Substitutions in a minibinder against a bacterial acyl-CoA thioester hydrolase

Target, acyl-CoA thioester hydrolase: MTDTSTDLPGLDDFPARSRDKLRYGDTDRQGHVNNAVFSTLLETGRVELLYPGDGTTMSDEGAAWVIVRIELDLVGEITWPGSVDIGTRVAKVGRSSVTMQQGLFQDGRAVARATTVIVQMDDKTRGSRPLSEELAERFRALQG

Starting binder: GRLRITIYLPPGLSEEERKRAAALARKLIKEMLRLLGRKAKKIFPNPSYDSELDRYYVEFVIIN

Co-folded model of the target and the binder:
């Protein structure tokens, strides 16, 4: 959920940052960047936060994440050639859920903002499962 | 379970620009569903207006 009392965030307001180079294949037949690229870039940012590559995983044993809400604000166009910067932060840690906020930037200009809510689900029961306190604390450390 | 996707369209669009943006938003939702392995069972066909933000948006709710 976007906090409307906050000025528009810049890339530096996100503690987790990544960057993807656009491919020629990301353009449509008219030379415009395919809007599907937005979802791929946002996914990259979420995955890098959830699986940071240091041997740890942001998940409890026997659980998996399910997205239950995506709110996307398309504020500009992505142009090719070039790269897109991806900012990701934790906005809220709930009992069984985490709210993430993301921004996509090209050359310092915001092109998209997103809010995504994920819920931890037990692999066996398929019901929602509260975050362990250890996992919740790890997410709180990533709040921006 | 339930998934709700909301896409806000850029502000200040003409009616024709808004129609094109809504169409692109619907295509983006379809790609998001494909990536998530989800198939839409129920569609609420709204471009709707959010008066507090002065923004139009498209919204889909998927129920498994």
């Amino acid at each position: 959920m976007t906090d409307t009392s906050t000025d528009l965030p810049g890339l530096d307001d996100f503690p987790a940052r990544s960057r993807d180079k656009l491919r020629y294949g990301d353009t449509d037949r008219q030379g415009h960047v395919n809007n599907a690229v937005f979802s791929t870039l946002l996914e990259t940012g979420r995955v890098e936060l959830l699986y940071p590559g240091d041997g740890t995983t942001m998940s409890d044993e026997g659980a998996a994440w399910v997205i239950v809400r995506i709110e996307l604000d398309l504020v500009g166009e992505i142009t090719w050639p070039g790269s897109v910067d991806i900012g990701t932060r934790v906005a809220k840690v709930g009992r069984s859920s985490v709210t993430m906020q993301q921004g996509l930037f090209q050359d310092g200009r915001a092109v998209a903002r997103a809010t995504t809510v994920i819920v931890q689900m037990d692999d066996k029961t398929r019901g929602s499962r509260p975050l362990s306190e250890e996992l919740a604390e790890r997410f709180r450390a990533l709040q921006g | 379970g339930r998934l709700r996707i909301t896409i806000y369209l850029p502000p200040g669009l003409s009616e024709e620009e808004r129609k094109r943006a809504a169409a692109l938003a619907r295509k983006l939702i379809k790609e998001m569903l494909r990536l998530l392995g989800r198939k839409a069972k129920k569609i609420f066909p709204n471009p709707s207006y959010d008066s507090e933000l002065d923004r139009y948006y498209v919204e889909f709710v998927i129920i498994n």

All structures and effects of sequence changes described here were computed, not measured.

1. The first variant changed binder threonine 6 to isoleucine and leucine 28 to phenylalanine. Thr6, in the first strand, made backbone hydrogen bonds to target Ile70 and Leu72 and touched Glu71; Leu28, in the first helix, rested on target Leu72 and Leu74. The pair appeared to leave predicted affinity lower and was dropped. Ile6 kept the same contacts, while Phe28 traded Leu72 for target Asn35 and Phe38, and binder Leu36 left target Ile67. The ring may have unsettled the helix here, but neither substitution could be blamed alone.

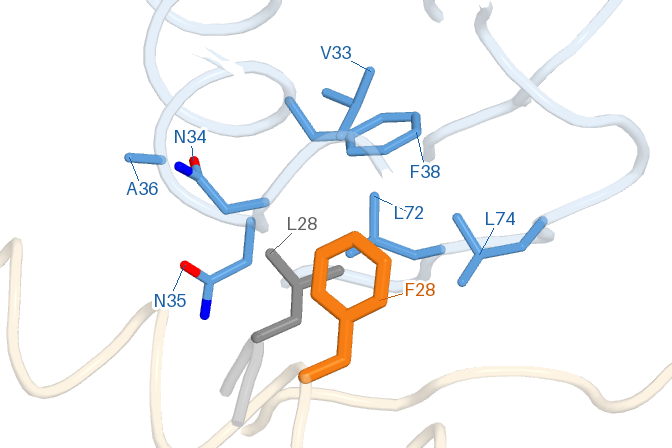
Leucine 28 to phenylalanine near target Asn35, Phe38, Leu72 and Leu74, with the old side chain gray, the new one orange and target residues blue. Throughout, dashed lines are the polar contacts of just the one model drawn; the text goes by what most predictions agree on, which may be fewer bonds.

2. Binder leucine 3 went to alanine and arginine 4 to lysine. Leu3 lay against target Ile67, Val68 and Arg69, while Arg4 paired its backbone with Val68 and Ile70 and leaned on Arg69. Incorporating both sharply reduced modelled affinity. Ala3 reached only Val68, and Lys4 kept the backbone bonds but lost the packing on Arg69 while staying near its like charge. The shorter side chains probably covered too little of the target strand.

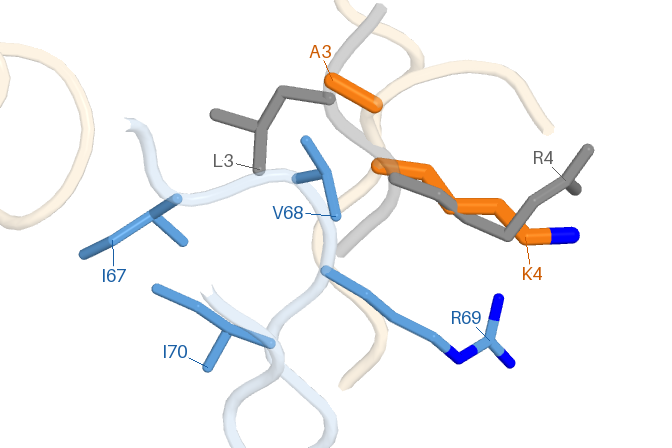
Leucine 3 to alanine and arginine 4 to lysine beside target Ile67, Val68, Arg69 and Ile70.

3. This variant took binder leucine 3 to arginine and leucine 36 to phenylalanine, both at sites touching target Ile67. As a result, much of the predicted affinity was lost. The binder could no longer be placed reliably, so there were no contacts to read. A positive charge near target Arg69 and extra bulk on the helix were both plausible causes.

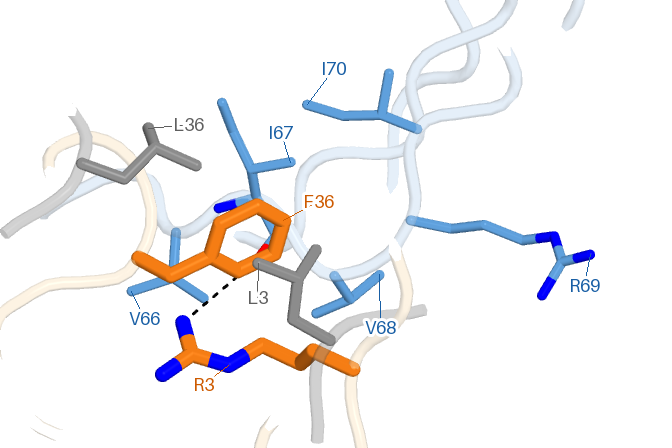
Leucine 3 to arginine and leucine 36 to phenylalanine by target Ile67, Val68 and Arg69.

4. Binder leucine 3 became tyrosine, and tyrosine 8 became histidine. Leu3 covered target Ile67 to Arg69; Tyr8 lay on target Glu71 and bonded to the Leu72 backbone. Computed affinity came out far lower. Again no dependable binding position emerged. Altering both ends of the paired strand may have disturbed its alignment.

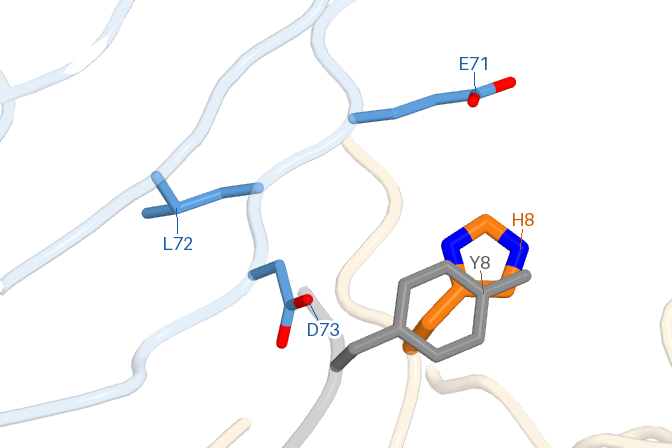
Tyrosine 8 to histidine beside target Glu71, Leu72 and Asp73.

5. Binder leucine 9, a loop residue with no consistent target contact, was changed to tyrosine. This reduced predicted affinity. Tyr9 only grazed target Leu74, but the binder shifted: its Pro10 reached Leu74 and its Met32 reached Phe38 and Leu42, while its Leu28 left Leu72 and Leu74 and its Leu36 left Ile67. The contacts given up apparently mattered more in this background.

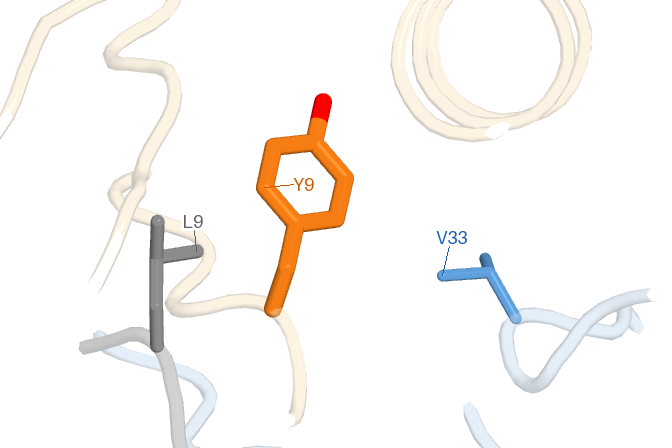
Leucine 9 to tyrosine, with target Val33.

6. Binder isoleucine 5, which sat on target Ile70, became methionine. Some modelled affinity was lost, and the starting sequence remained the best design so far. Met5 still touched Ile70, so the contacts offered no explanation. A β-branched residue may simply have held the strand better than flexible methionine.

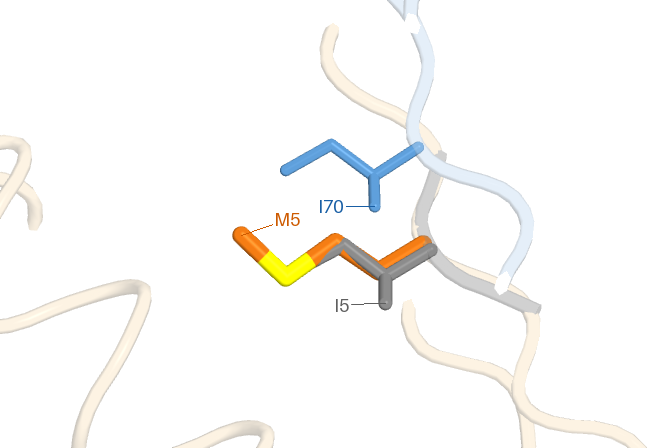
Isoleucine 5 to methionine against target Ile70.

7. On the binder helix, leucine 24 and methionine 32 both went to glutamate. Leu24 had only brushed target Asn35, and Met32 lay on target Ser39 and Ile70. The pair left predicted affinity higher, making this the best design so far. Glu24 hydrogen-bonded to Asn35, and Glu32 to Ser39 while retaining the packing of Met32. Both carboxylates found polar partners, which likely explained the gain, though their shares could not be separated here.

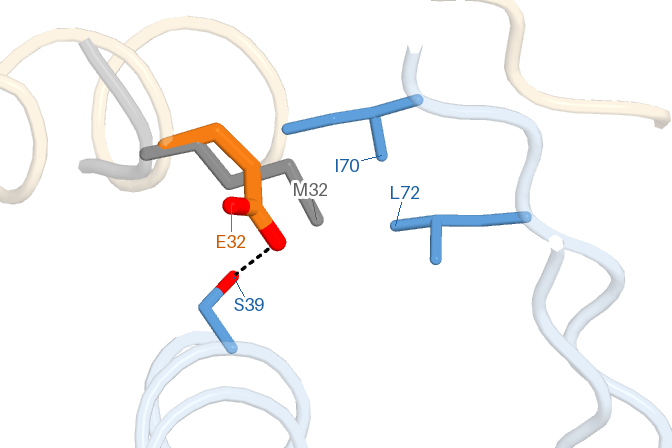
Methionine 32 to glutamate near target Ser39, Ile70 and Leu72.

8. With those glutamates in place, binder leucine 28 went to phenylalanine and leucine 53 to lysine. Leu28 now touched target Asn35, Leu72 and Leu74; Leu53, in a loop, had no lasting contact. Incorporating the two boosted computed affinity, and both were carried forward. Phe28 nestled between the target's helix and strand, meeting Asn35, Phe38, Ser39, Leu42, Ile70 and Leu72. Binder Ile7 and Pro10 settled onto target Leu74, and Tyr8 added a backbone bond to it. Lys53 stayed clear of the target, so the ring was the likelier contributor, though it was not isolated. Its different fate in variant 1 could have reflected the absence of the glutamates or the presence of Ile6.

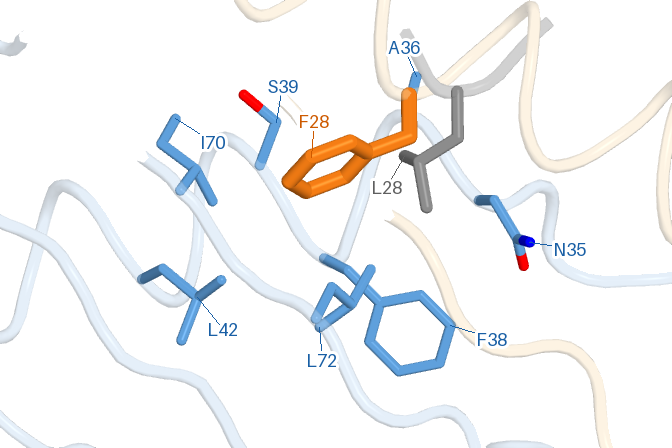
Leucine 28 to phenylalanine among target Asn35, Phe38, Ser39, Leu42, Ile70 and Leu72.

9. Binder leucine 36, on the helix against target Ile67, was changed to glutamine. Predicted affinity was gained, and this became the best design so far. Gln36 touched the same residue, so the contacts did not account for the gain. Perhaps glutamine kept the packing while offering solvent a friendlier tip.

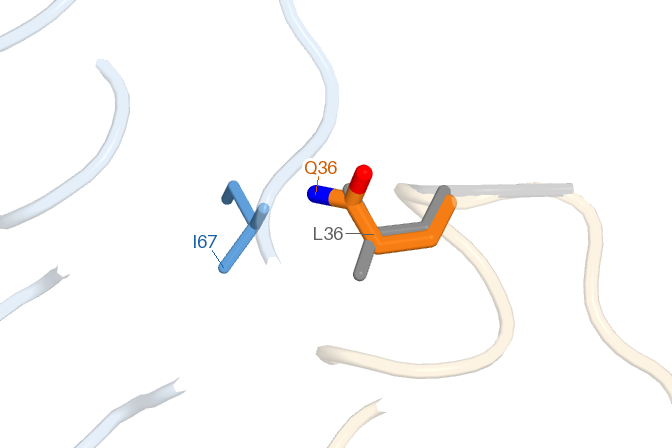
Leucine 36 to glutamine beside target Ile67.

10. Binder glutamate 24, which lay against target Asn35 and hydrogen-bonded to its backbone, was returned to leucine. This left modelled affinity much lower. Leu24 hardly reached Asn35, and new contacts from binder Leu3 to target Arg69 and binder Arg38 to the Ile67 backbone did not compensate. This single substitution showed that Glu24 mattered in its own right, probably through its hydrogen bond.

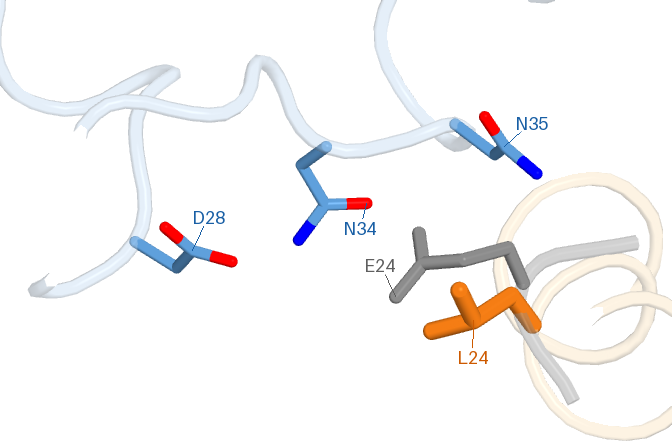
Glutamate 24 to leucine near target Asp28, Asn34 and Asn35.

11. Binder alanine 25, a helix residue just within reach of target Asn35, became tyrosine. Incorporating the ring greatly reduced predicted affinity. Tyr25 pressed on Asn35 and target Leu74, but binder Tyr8 lost its backbone bond to Leu74, Pro10 left that residue, and Glu24 no longer packed against Asn35. The ring seemed to crowd out more useful interactions than it made.

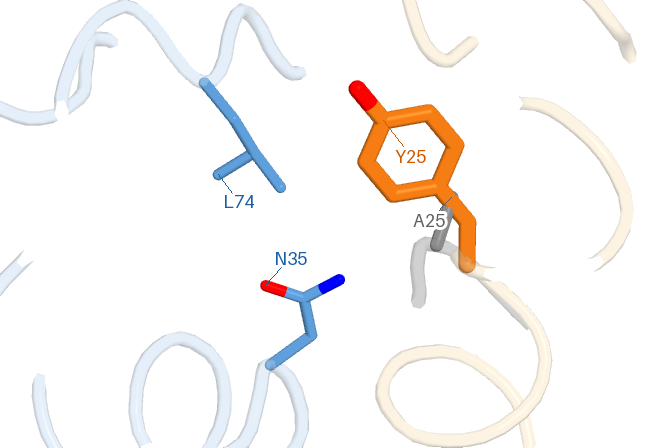
Alanine 25 to tyrosine between target Asn35 and Leu74.

12. Binder arginine 2, at the start of the strand and only skimming target Ile67 and Val68, went to valine. Computed affinity was neither appreciably gained nor lost, and the substitution was not kept. Val2 was just as peripheral, suggesting that this side chain contributed little.

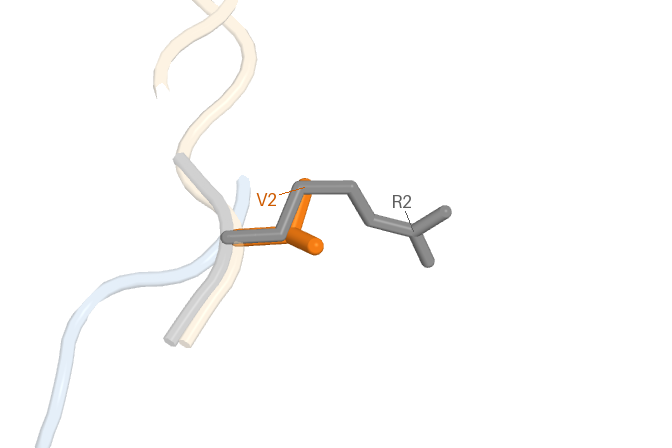
Arginine 2 to valine, with no target residue near enough to be drawn.

13. Binder isoleucine 7, lying on target Leu72 and Leu74, was changed to aspartate. Predicted affinity ended up far lower. Asp7 retained only Leu72, and binder Glu31 and Leu35 came away from target Thr40. Placing a short, charged side chain against two leucines probably cost both hydrophobic packing and hydration of the carboxylate.

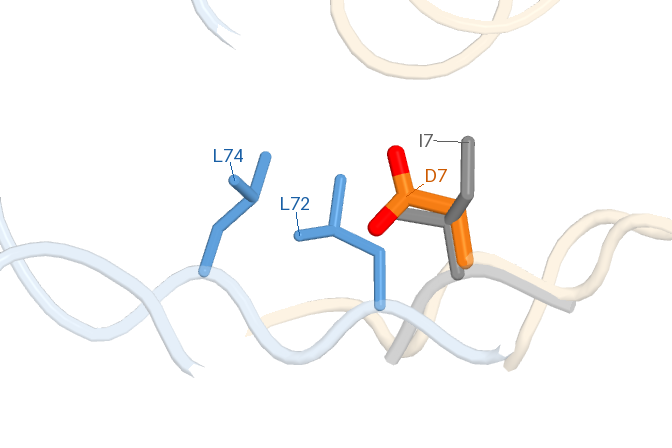
Isoleucine 7 to aspartate against target Leu72 and Leu74.

14. This variant combined binder tyrosine 8 to methionine with glutamate 24 to arginine. Tyr8 covered target Glu71 and paired with the Leu72 and Leu74 backbone; Glu24 held target Asn35. Together they cut modelled affinity severely. Met8 preserved the backbone bonds but moved from Glu71 to Asp73, and Arg24 scarcely met Asn35. Given variant 10, losing the Glu24 hydrogen bond might have sufficed, leaving the effect of Met8 unknown.

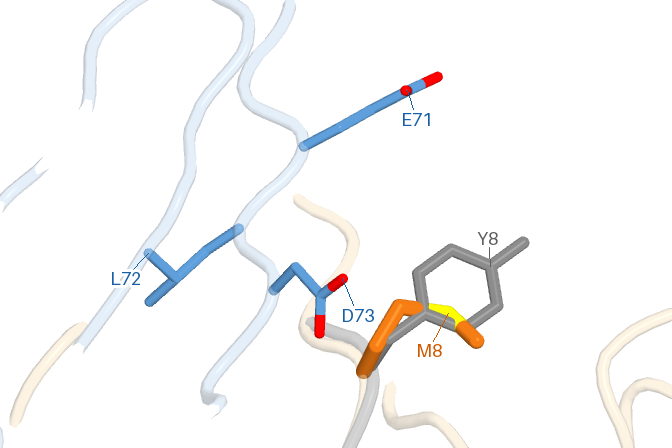
Tyrosine 8 to methionine beside target Glu71, Leu72 and Asp73.

15. Binder leucine 9 went to tyrosine and alanine 25 to serine; the old residues lightly touched target Leu74 and Asn35, respectively. Predicted affinity showed no real gain or loss, and neither was retained. Tyr9 now rested on Leu74, while Ser25 remained marginal. Binder Glu32 and Arg38 gained hydrogen bonds to target Ser39 and Ile67, but binder Arg4 and Tyr8 lost packing on Arg69 and Glu71. These changes may have cancelled, and serine was presumably small enough to avoid crowding.

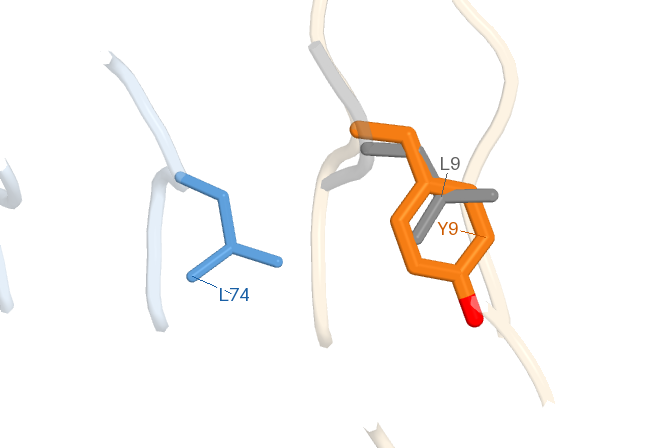
Leucine 9 to tyrosine next to target Leu74.

16. Binder glutamate 24, the partner of the target Asn35 backbone, became tryptophan. This left computed affinity much lower. Trp24 lay against Asn35 without the hydrogen bond. Binder Glu31 and Leu35 lost target Thr40, and gains elsewhere, including a salt bridge from binder Lys53 to target Glu71, did not make up the difference. Like leucine and arginine, tryptophan had no side-chain acceptor, which was probably what this site needed.

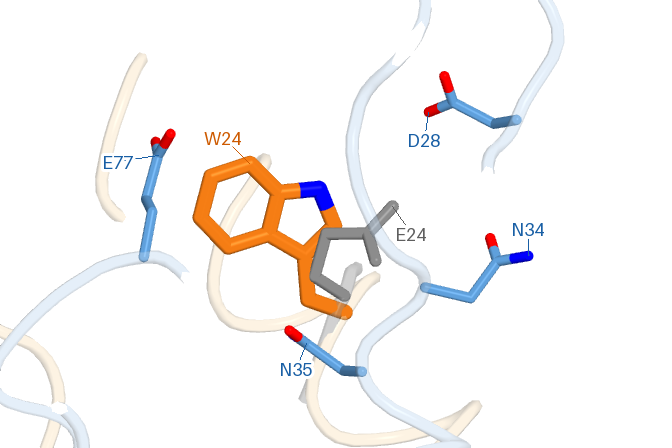
Glutamate 24 to tryptophan near target Asp28, Asn34, Asn35 and Glu77.

17. Binder proline 10, in the loop against target Leu74, was changed to valine. Incorporating it did not noticeably alter predicted affinity, and proline stayed. Val10 kept Leu74 and added target Val75, an extra contact that apparently counted for little at the rim of the interface.

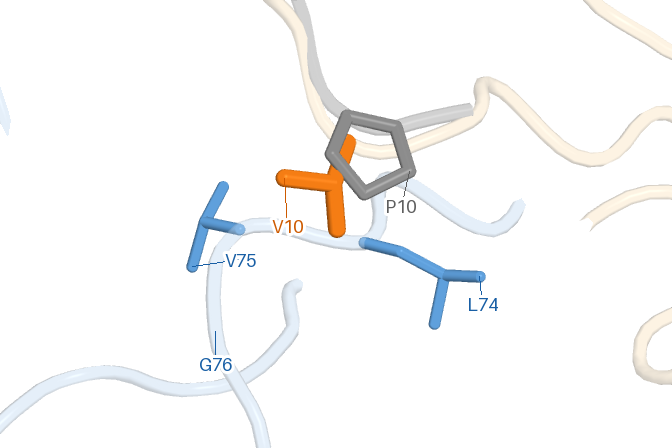
Proline 10 to valine beside target Leu74, Val75 and Gly76.

The best design overall was variant 9, carrying Glu24, Phe28, Glu32, Gln36 and Lys53. Its interface was modelled with confidence, and its predicted binding was far stronger than that of the starting design.

Final binder: GRLRITIYLPPGLSEEERKRAAAEARKFIKEELRLQGRKAKKIFPNPSYDSEKDRYYVEFVIIN

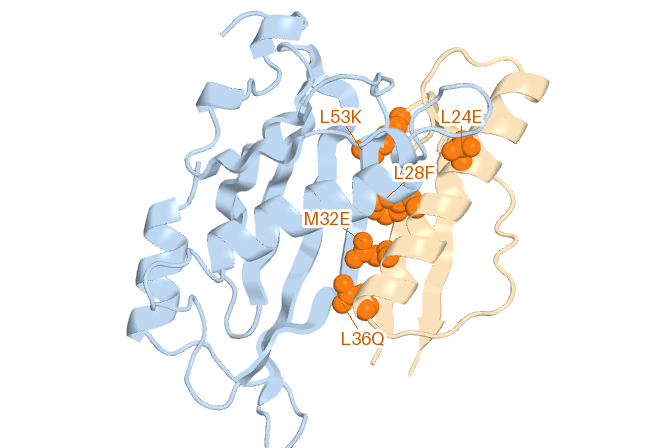
The whole final complex, with the target pale blue, the binder pale orange and side chains that differ from the start as orange spheres.

For this target, the predictions favored a binder strand whose residues 4, 6 and 8 paired with the target backbone from Val68 to Leu74, with hydrophobic Leu3, Ile5 and Ile7 against target Ile67, Ile70, Leu72 and Leu74. Binder Arg55 added a salt bridge to target Asp73 alongside.

On the binder helix, they favored an aromatic ring among polar anchors. Glu24 accepted a hydrogen bond from the target Asn35 backbone, and Phe28, in that setting, filled the space by target Phe38, Leu42, Ile70 and Leu72. Glu32 bonded to target Ser39 and, in the final model, formed a salt bridge with Arg46. Binder Glu31 and Leu35 lay along the target helix, and glutamine was preferred to leucine at binder position 36.

The predictions argued against giving up the acceptor at binder position 24, or placing a bulky ring at 25, aspartate at 7 or methionine at 5. Every replacement of Leu3 also fared poorly, though always alongside another substitution. Positions 2 and 10 each tolerated valine, without predicted benefit.